Fitting a minibinder to a phage tail tube assembly chaperone

The surface we are looking at is mostly helical, with hydrophobic and aromatic side chains interspersed with charged ones. It belongs to a phage tail tube assembly chaperone from Ligilactobacillus, and an 81-residue minibinder covers it with its first and third helices. The structures and outcomes that follow are a structural model's predictions, plausible but untested.

The target sequence: MSKFDAKALGIKKPIELNVTNKVVEEVTKANLSIAKSYDLTDKTDDEIMKEVLEANKAQENLLKNVIGLSEKQIERINEEVSSFDLEMWIKEFTTAVFTVRSYGMTPLEVNEMETKEESKSHHTGK

The starting binder: SSREFRRLLFGALDRFIAKASKAESEDEIRRLLEEALKKMQDIKDEFEGSLTLKDRIFFFVNVPIAEYLKGYLVEELKERQ

The two are predicted to dock like this:
């Protein structure tokens, strides 16, 4: 199928991008929980902590159930990759999932289109 | 820059989620989605001349992401009522 770069997570082998309903649901849960955890408005300390834990759990579930990472790989990510970098990777992965789901375009196809457009920009009117 | 453009789009989506999670009606969620889509369009217009093809695809993908999230948030509203 298609591959998605995971070097930001310290993973050399690209992630297989096979977009199923489960993959879409897991990226959705992660994105929802991350966004909620950053909104502190009108929330108790207990509610804030619960939402942080939910966001951490949703991200771990995505890494485990969709990406297929081992417990050791997840532990290493928790130790070596910043929360910001992990969240950004998850958002980029979500974008790739929906690019396939909504437009049928893999990361490879997007890159091919961009390379093609750059070649066109070098063909000025001679 | 492409990084700043993407960061702003992700921020607009995050704010939609945060506000819609507290909404008390489906009509309110729909209005919040419209507001978020307008904000995303304003961000795109601000960066128009500096967007790569990849940035433009990224923008258009975030519309169906927002629509999908709206559906999920409507279901959450029903469960808390």
């Amino acid at each position: 199928m298609s591959k998605f770069d995971a070097k930001a997570l310290g993973i050399k082998k690209p992630i297989e991008l096979n977009v199923t309903n489960k993959v879409v649901e897991e990226v959705t849960k992660a994105n929802l929980s991350i966004a909620k955890s950053y909104d502190l408005t009108d929330k108790t300390d207990d509610e804030i902590m619960k939402e942080v834990l939910e966001a951490n759990k949703a991200q771990e579930n995505l890494l485990k159930n969709v990406i297929g990472l081992s417990e050791k790989q997840i532990e290493r990510i928790n130790e070596e990759v910043s929360s910001f970098d992990l969240e950004m990777w998850i958002k980029e992965f979500t974008t790739a999932v929906f690019t396939v789901r909504s437009y049928g375009m893999t990361p490879l196809e997007v890159n091919e289109m961009e390379t093609k457009e750059e070649s066109k920009s070098h063909h000025t009117g001679k | 820059s492409s990084r700043e453009f993407r960061r702003l789009l992700f921020g607009a989506l995050d704010r939609f989620i945060a506000k819609a999670s507290k909404a008390e009606s489906e009509d309110e969620i729909r209005r919040l989605l419209e507001e978020a889509l307008k904000k995303m369009q304003d961000i795109k217009d601000e960066f128009e001349g500096s967007l790569t093809l990849k940035d433009r695809i990224f923008f258009f993908v975030n519309v169906p992401i927002a629509e999908y999230l709206k559906g999920y948030l409507v279901e959450e509203l029903k469960e808390r009522q």

Each variant mutates the binder and is compared with the running best, which at first is the starting design.

We begin with D14K and L73F. Binder Asp14 rests on target Ala35 and forms a salt bridge with target Lys91, while binder Leu73 touches target Leu32. The variant ranks far worse. The model cannot place it reliably, so we have no contacts to read, but a lysine facing Lys91 would plausibly turn attraction into repulsion.

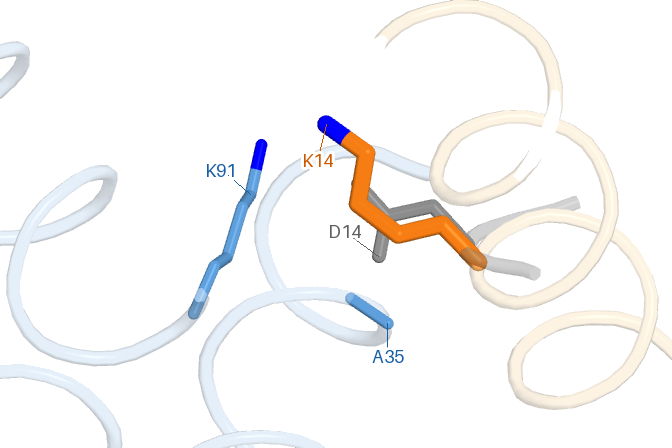
D14K beside target Ala35 and Lys91, with the old side chain gray, the new one orange and the target's residues blue. Dashes in these pictures mark polar contacts in a single prediction; the description keeps to bonds found in a majority of the models.

Next come R6I and V61I. Binder Arg6 pairs with target Glu92, and binder Val61 sits among target Thr95, Phe98, Thr99 and Tyr103. This pair is inferior by the score. The isoleucine at 61 keeps the same neighbours, but the one at 6 only grazes target Met88. The missing salt bridge may be the cost, though several contacts elsewhere also disappear.

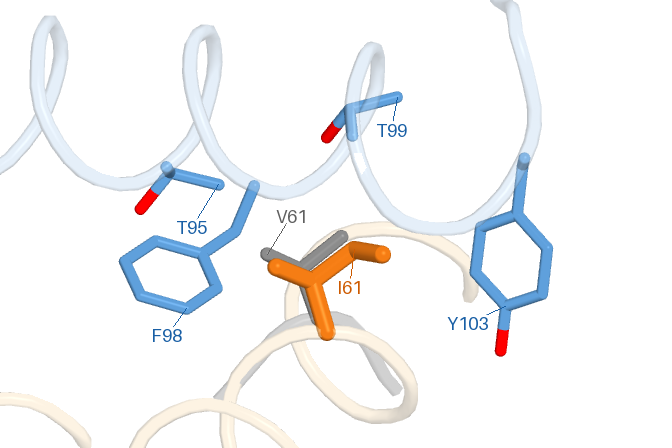
V61I among target Thr95, Phe98, Thr99 and Tyr103.

Now take F10A, I57V, F58Y and Y68L. On the target, the old residues touch Met88 and Lys91 from position 10, Val110 from 57, Thr95 from 58, and Val24, Thr28, Phe98 and Arg101 from 68. The result ranks far worse, and no dependable pose emerges. Removing two aromatic rings probably strips away too much packing.

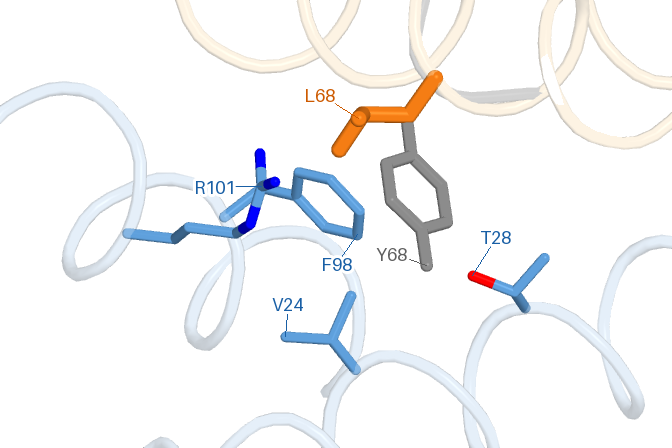
Y68L, with the variant laid onto the earlier design's pose, near target Val24, Thr28, Phe98 and Arg101.

What about F10Y with L69K? Binder Phe10 lies against target Met88 and Lys91, and binder Leu69 against target Leu32. By the score, this is far inferior. The tyrosine keeps both contacts and adds target Glu92, while the lysine leaves Leu32 for target Asn31. Putting a charge in a hydrophobic contact is the likelier problem.

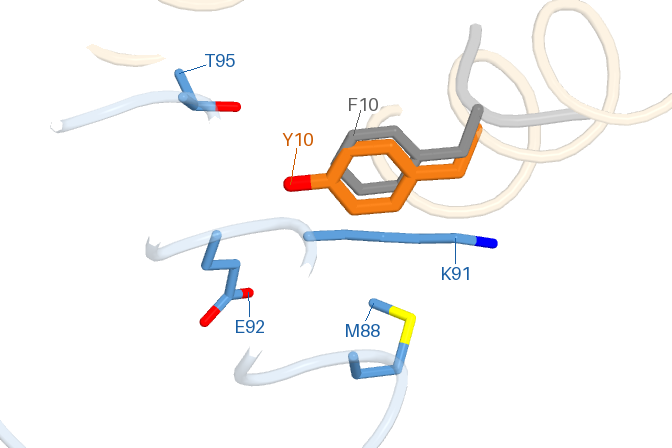
F10Y beside target Met88, Lys91, Glu92 and Thr95.

D14F and Y68F alter the binder's aspartate opposite target Lys91 and its tyrosine spanning target Val24, Thr28, Phe98 and Arg101. Together they rank far worse. The ring at 68 retains all four neighbours, and the one at 14 touches target Ile34, Ala35 and Lys91. However, the salt bridges from binder positions 14 and 6 both vanish, and the added packing apparently cannot compensate.

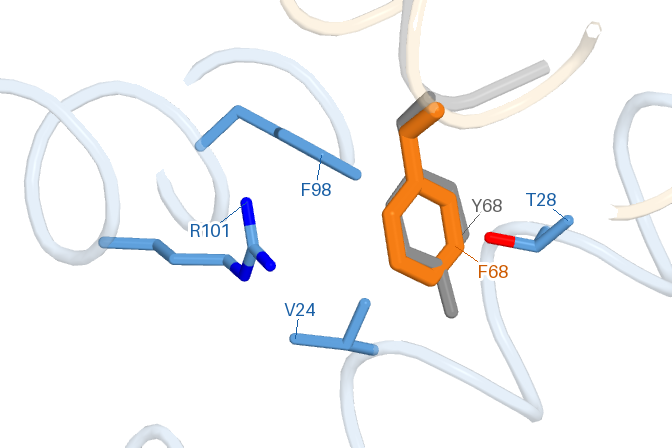
Y68F among target Val24, Thr28, Phe98 and Arg101.

Consider F10Y, K54A, F58K and V61I. On the target, position 10 starts against Met88 and Lys91, 54 against Val110 and Glu114, 58 against Thr95, and 61 in the patch around Phe98. The variant ranks better, and all four mutations enter the running best.

Binder Tyr10 now hydrogen-bonds to target Glu92, and binder Lys58 forms a salt bridge with it while still touching target Thr95. Binder Ile61 keeps its patch, and Ala54 has no lasting partner. Giving the glutamate two more polar partners may explain the gain, but no mutation is isolated. Notice that F10Y and V61I each fared poorly in other company.

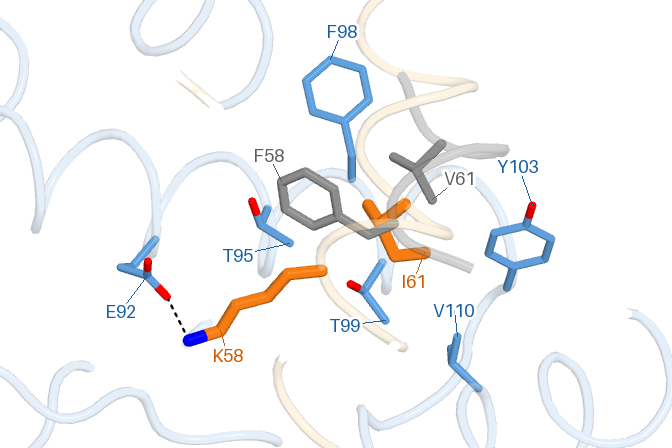
V61I and F58K with target Glu92, Thr95, Phe98, Thr99, Tyr103 and Val110.

From this design we make R6F, R56H, I65H and Y68K. The binder's arginines at 6 and 56 pair with target Glu92 and Glu118, its Ile65 touches target Thr94 and Phe98, and its Tyr68 also reaches Phe98. The combination is far inferior by the score. The pose shifts, both salt bridges go, and the lysine at 68 holds only target Val24 and Thr28. Lost charge pairing and lost aromatic packing probably both contribute.

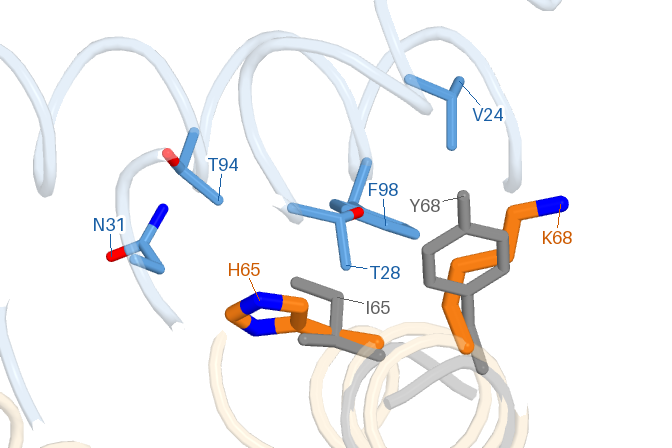
Y68K and I65H, with the old binder laid onto the new pose, near target Val24, Thr28, Asn31, Thr94 and Phe98.

In L13Q and D14I, we change a binder leucine that just brushes target Lys91 and the aspartate that pairs with it. This ranks far worse. The glutamine hydrogen-bonds to Lys91, and the isoleucine touches target Ala35, Tyr38 and Lys91. A neutral hydrogen bond seems a poor substitute for the charge pair.

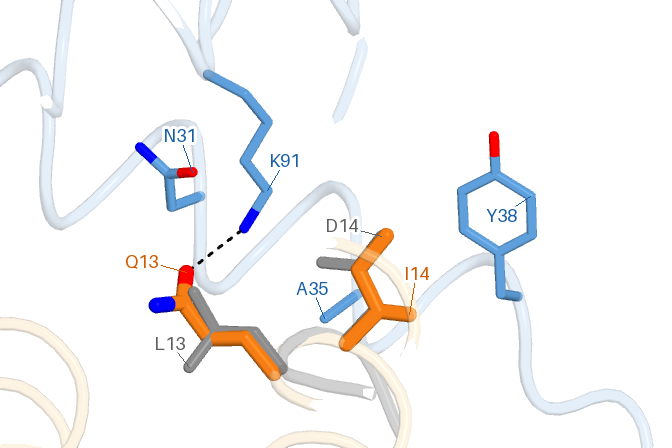
D14I and L13Q near target Asn31, Ala35, Tyr38 and Lys91.

Turn to R7Y and N62Q. Binder Arg7 leans on target Phe84, and binder Asn62 hydrogen-bonds to target Thr95. The variant is superior by the score, so we carry both forward in the running best. Each new residue keeps its predecessor's partner. An aromatic ring may suit Phe84, or the longer amide may reach Thr95 more comfortably, but the contacts do not settle it.

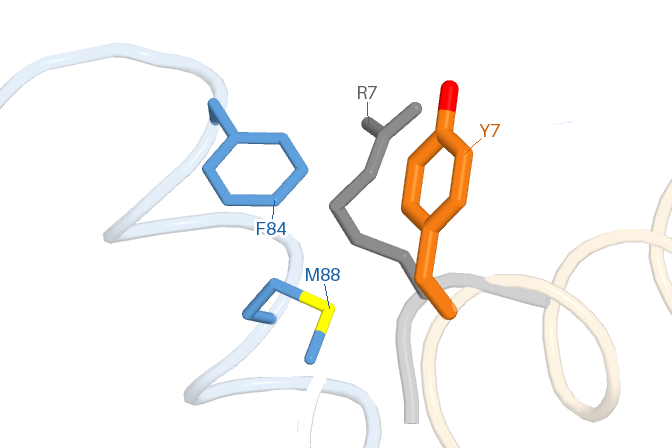
R7Y beside target Phe84 and Met88.

The next set is Y10H, A18V, S21W and K22N. Binder Tyr10 hydrogen-bonds to target Glu92, and binder Ala18 and Ser21 touch target Asp39 and Lys36, respectively. Binder Lys22 pairs with Asp39 and bonds to the backbone of target Thr41. The outcome is a far worse rank. The valine and tryptophan add packing, but the histidine loses Glu92 and the asparagine scarcely reaches Asp39. Those lost polar links may outweigh the extra bulk.

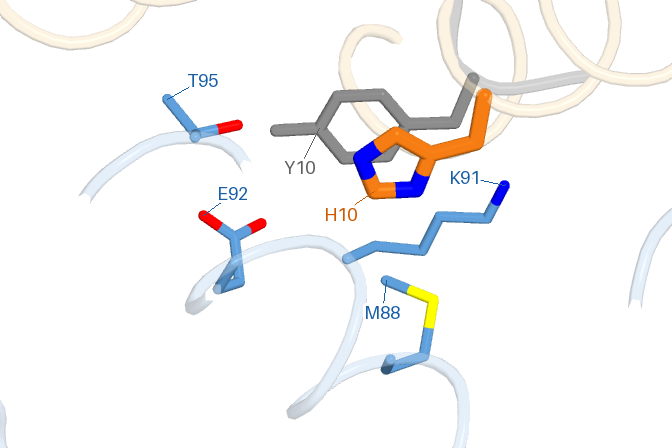
Y10H near target Met88, Lys91, Glu92 and Thr95.

With K58F, F60L, I61T and P64E, we move along the third helix. Binder Lys58 pairs with target Glu92, binder Phe60 has no regular partner, binder Ile61 occupies the target's Phe98 patch, and binder Pro64 touches target Ser102. The rank is about the same, and the running best stays. The salt bridge at 58 goes, and positions 60 and 64 make only glancing contacts. The threonine at 61 gains a hydrogen bond to target Thr99, which may offset the losses.

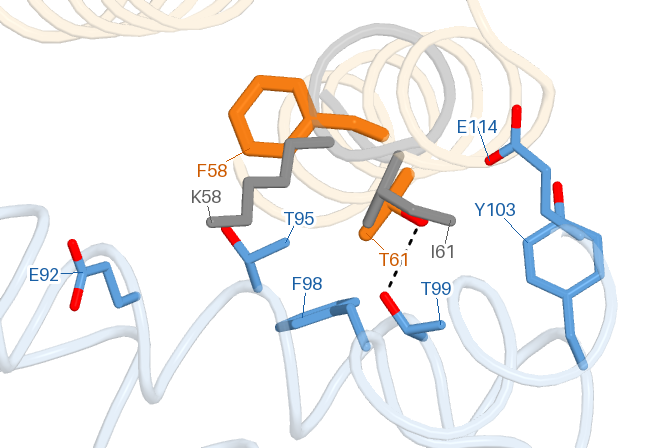
I61T and K58F with target Glu92, Thr95, Phe98, Thr99, Tyr103 and Glu114.

Now pair K58F with Y68F, changing the binder's lysine on target Glu92 and Thr95 and its tyrosine beside target Phe98. This variant ranks worse. The ring at 68 again keeps its neighbours, but Glu92 loses both the salt bridge from 58 and the hydrogen bond from binder Tyr10. Those also went in the previous variant without a net penalty, so the missing hydroxyl at 68 may matter too.

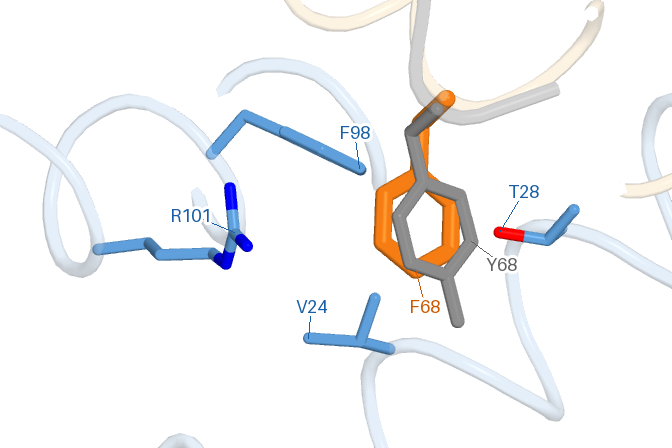
Y68F against target Val24, Thr28, Phe98 and Arg101.

Here are R3K, D14R, K22R and A54Y. On the target, position 3 skims Phe84 and Asp85, 14 pairs with Lys91, 22 holds Asp39 and Thr41, and 54 now touches Glu114. By the score, the variant is inferior. Position 3 loses contact, while 22 keeps its salt bridge but not its backbone bond. The tyrosine at 54 reaches target Pro107, Leu108 and Asn111. The arginine at 14 abandons Lys91, again suggesting that this spot prefers an acid.

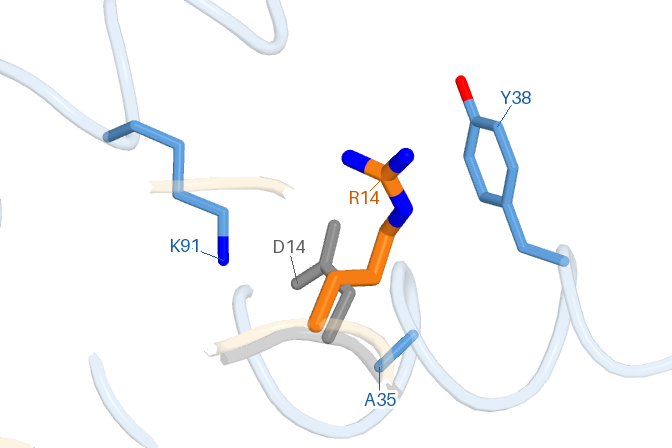
D14R near target Ala35, Tyr38 and Lys91.

Y7H, K22L, K58A and E76T replace the binder's ring on target Phe84 and its charged partners for target Asp39, Glu92 and Lys36, respectively. The design ranks worse. The histidine stays on Phe84, but all three salt bridges disappear, which is the most likely reason.

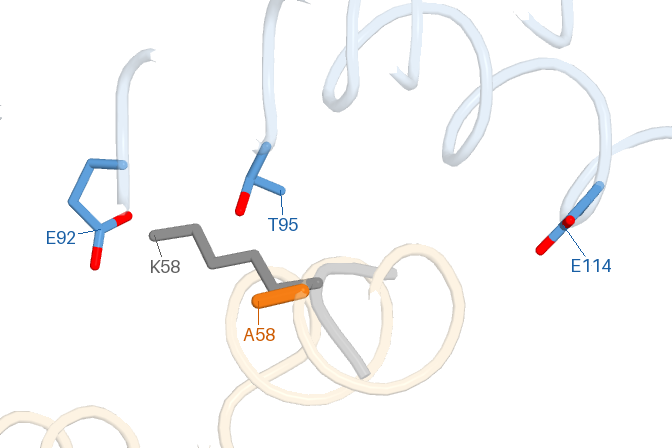
K58A near target Glu92, Thr95 and Glu114.

Then we have Y7V, A54L, F60M and P64W. Positions 7, 54 and 64 touch target Phe84, Glu114 and Ser102, respectively, while 60 is unengaged. The score is essentially level, so nothing is adopted. The valine moves to target Met88, the leucine reaches target Pro107 and Asn111, and the methionine and tryptophan meet target Tyr103. Packing is lost at binder positions 53, 65 and 69, so gains and losses may cancel.

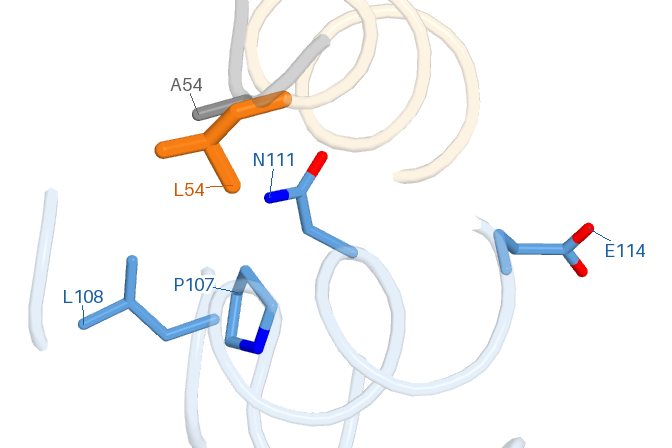
A54L beside target Pro107, Leu108, Asn111 and Glu114.

R3F and F60L change a binder arginine that skims target Phe84 and Asp85 and a binder phenylalanine with no stable contact. The rank hardly moves. The new ring lies on target Phe84 and Met88, and the leucine brushes target Tyr103. Both positions appear peripheral.

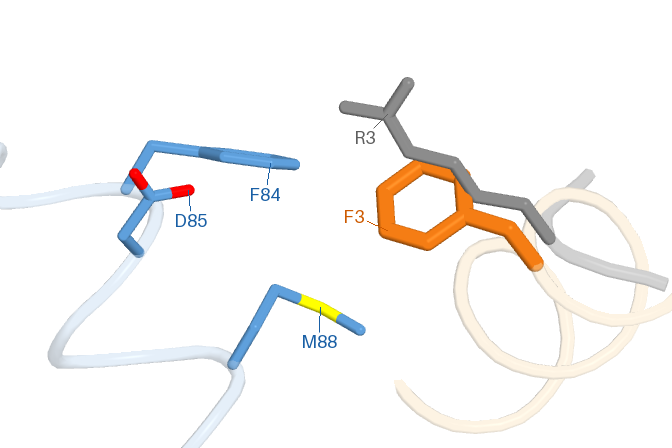
R3F beside target Phe84, Asp85 and Met88.

The best design overall therefore carries R7Y, F10Y, K54A, F58K, V61I and N62Q. It ranks far better than the start, and the model is confident in its predicted interface.

Its sequence: SSREFRYLLYGALDRFIAKASKAESEDEIRRLLEEALKKMQDIKDEFEGSLTLADRIKFFIQVPIAEYLKGYLVEELKERQ

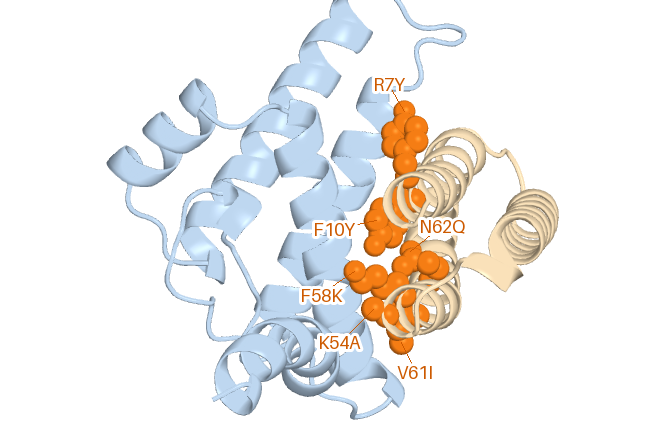
The final complex, with the target pale blue, the binder pale orange and the side chains that differ from the start as orange spheres.

So what does this target want? Since the mutations came in groups, we are reading patterns. The predictions favor matched charges, with binder Asp14 facing target Lys91, Lys22 facing target Asp39, and Glu76 facing target Lys36. They also favor surrounding target Glu92 with binder Arg6, Tyr10 and Lys58, though the lysine can be exchanged in some company.

For packing, they favor binder Tyr68 and Ile65 around target Phe98, a compact branched residue at 61, and leucines at 69 and 73 against target Leu32. Tyrosine at 7 on target Phe84 and glutamine at 62 on target Thr95 are favored as a pair, while binder positions 3, 54, 60 and 64 look more permissive.

The predictions argue against basic or hydrophobic residues at binder position 14, replacing its Tyr68, putting a charge at its position 69, and giving up salt bridges merely to add bulk.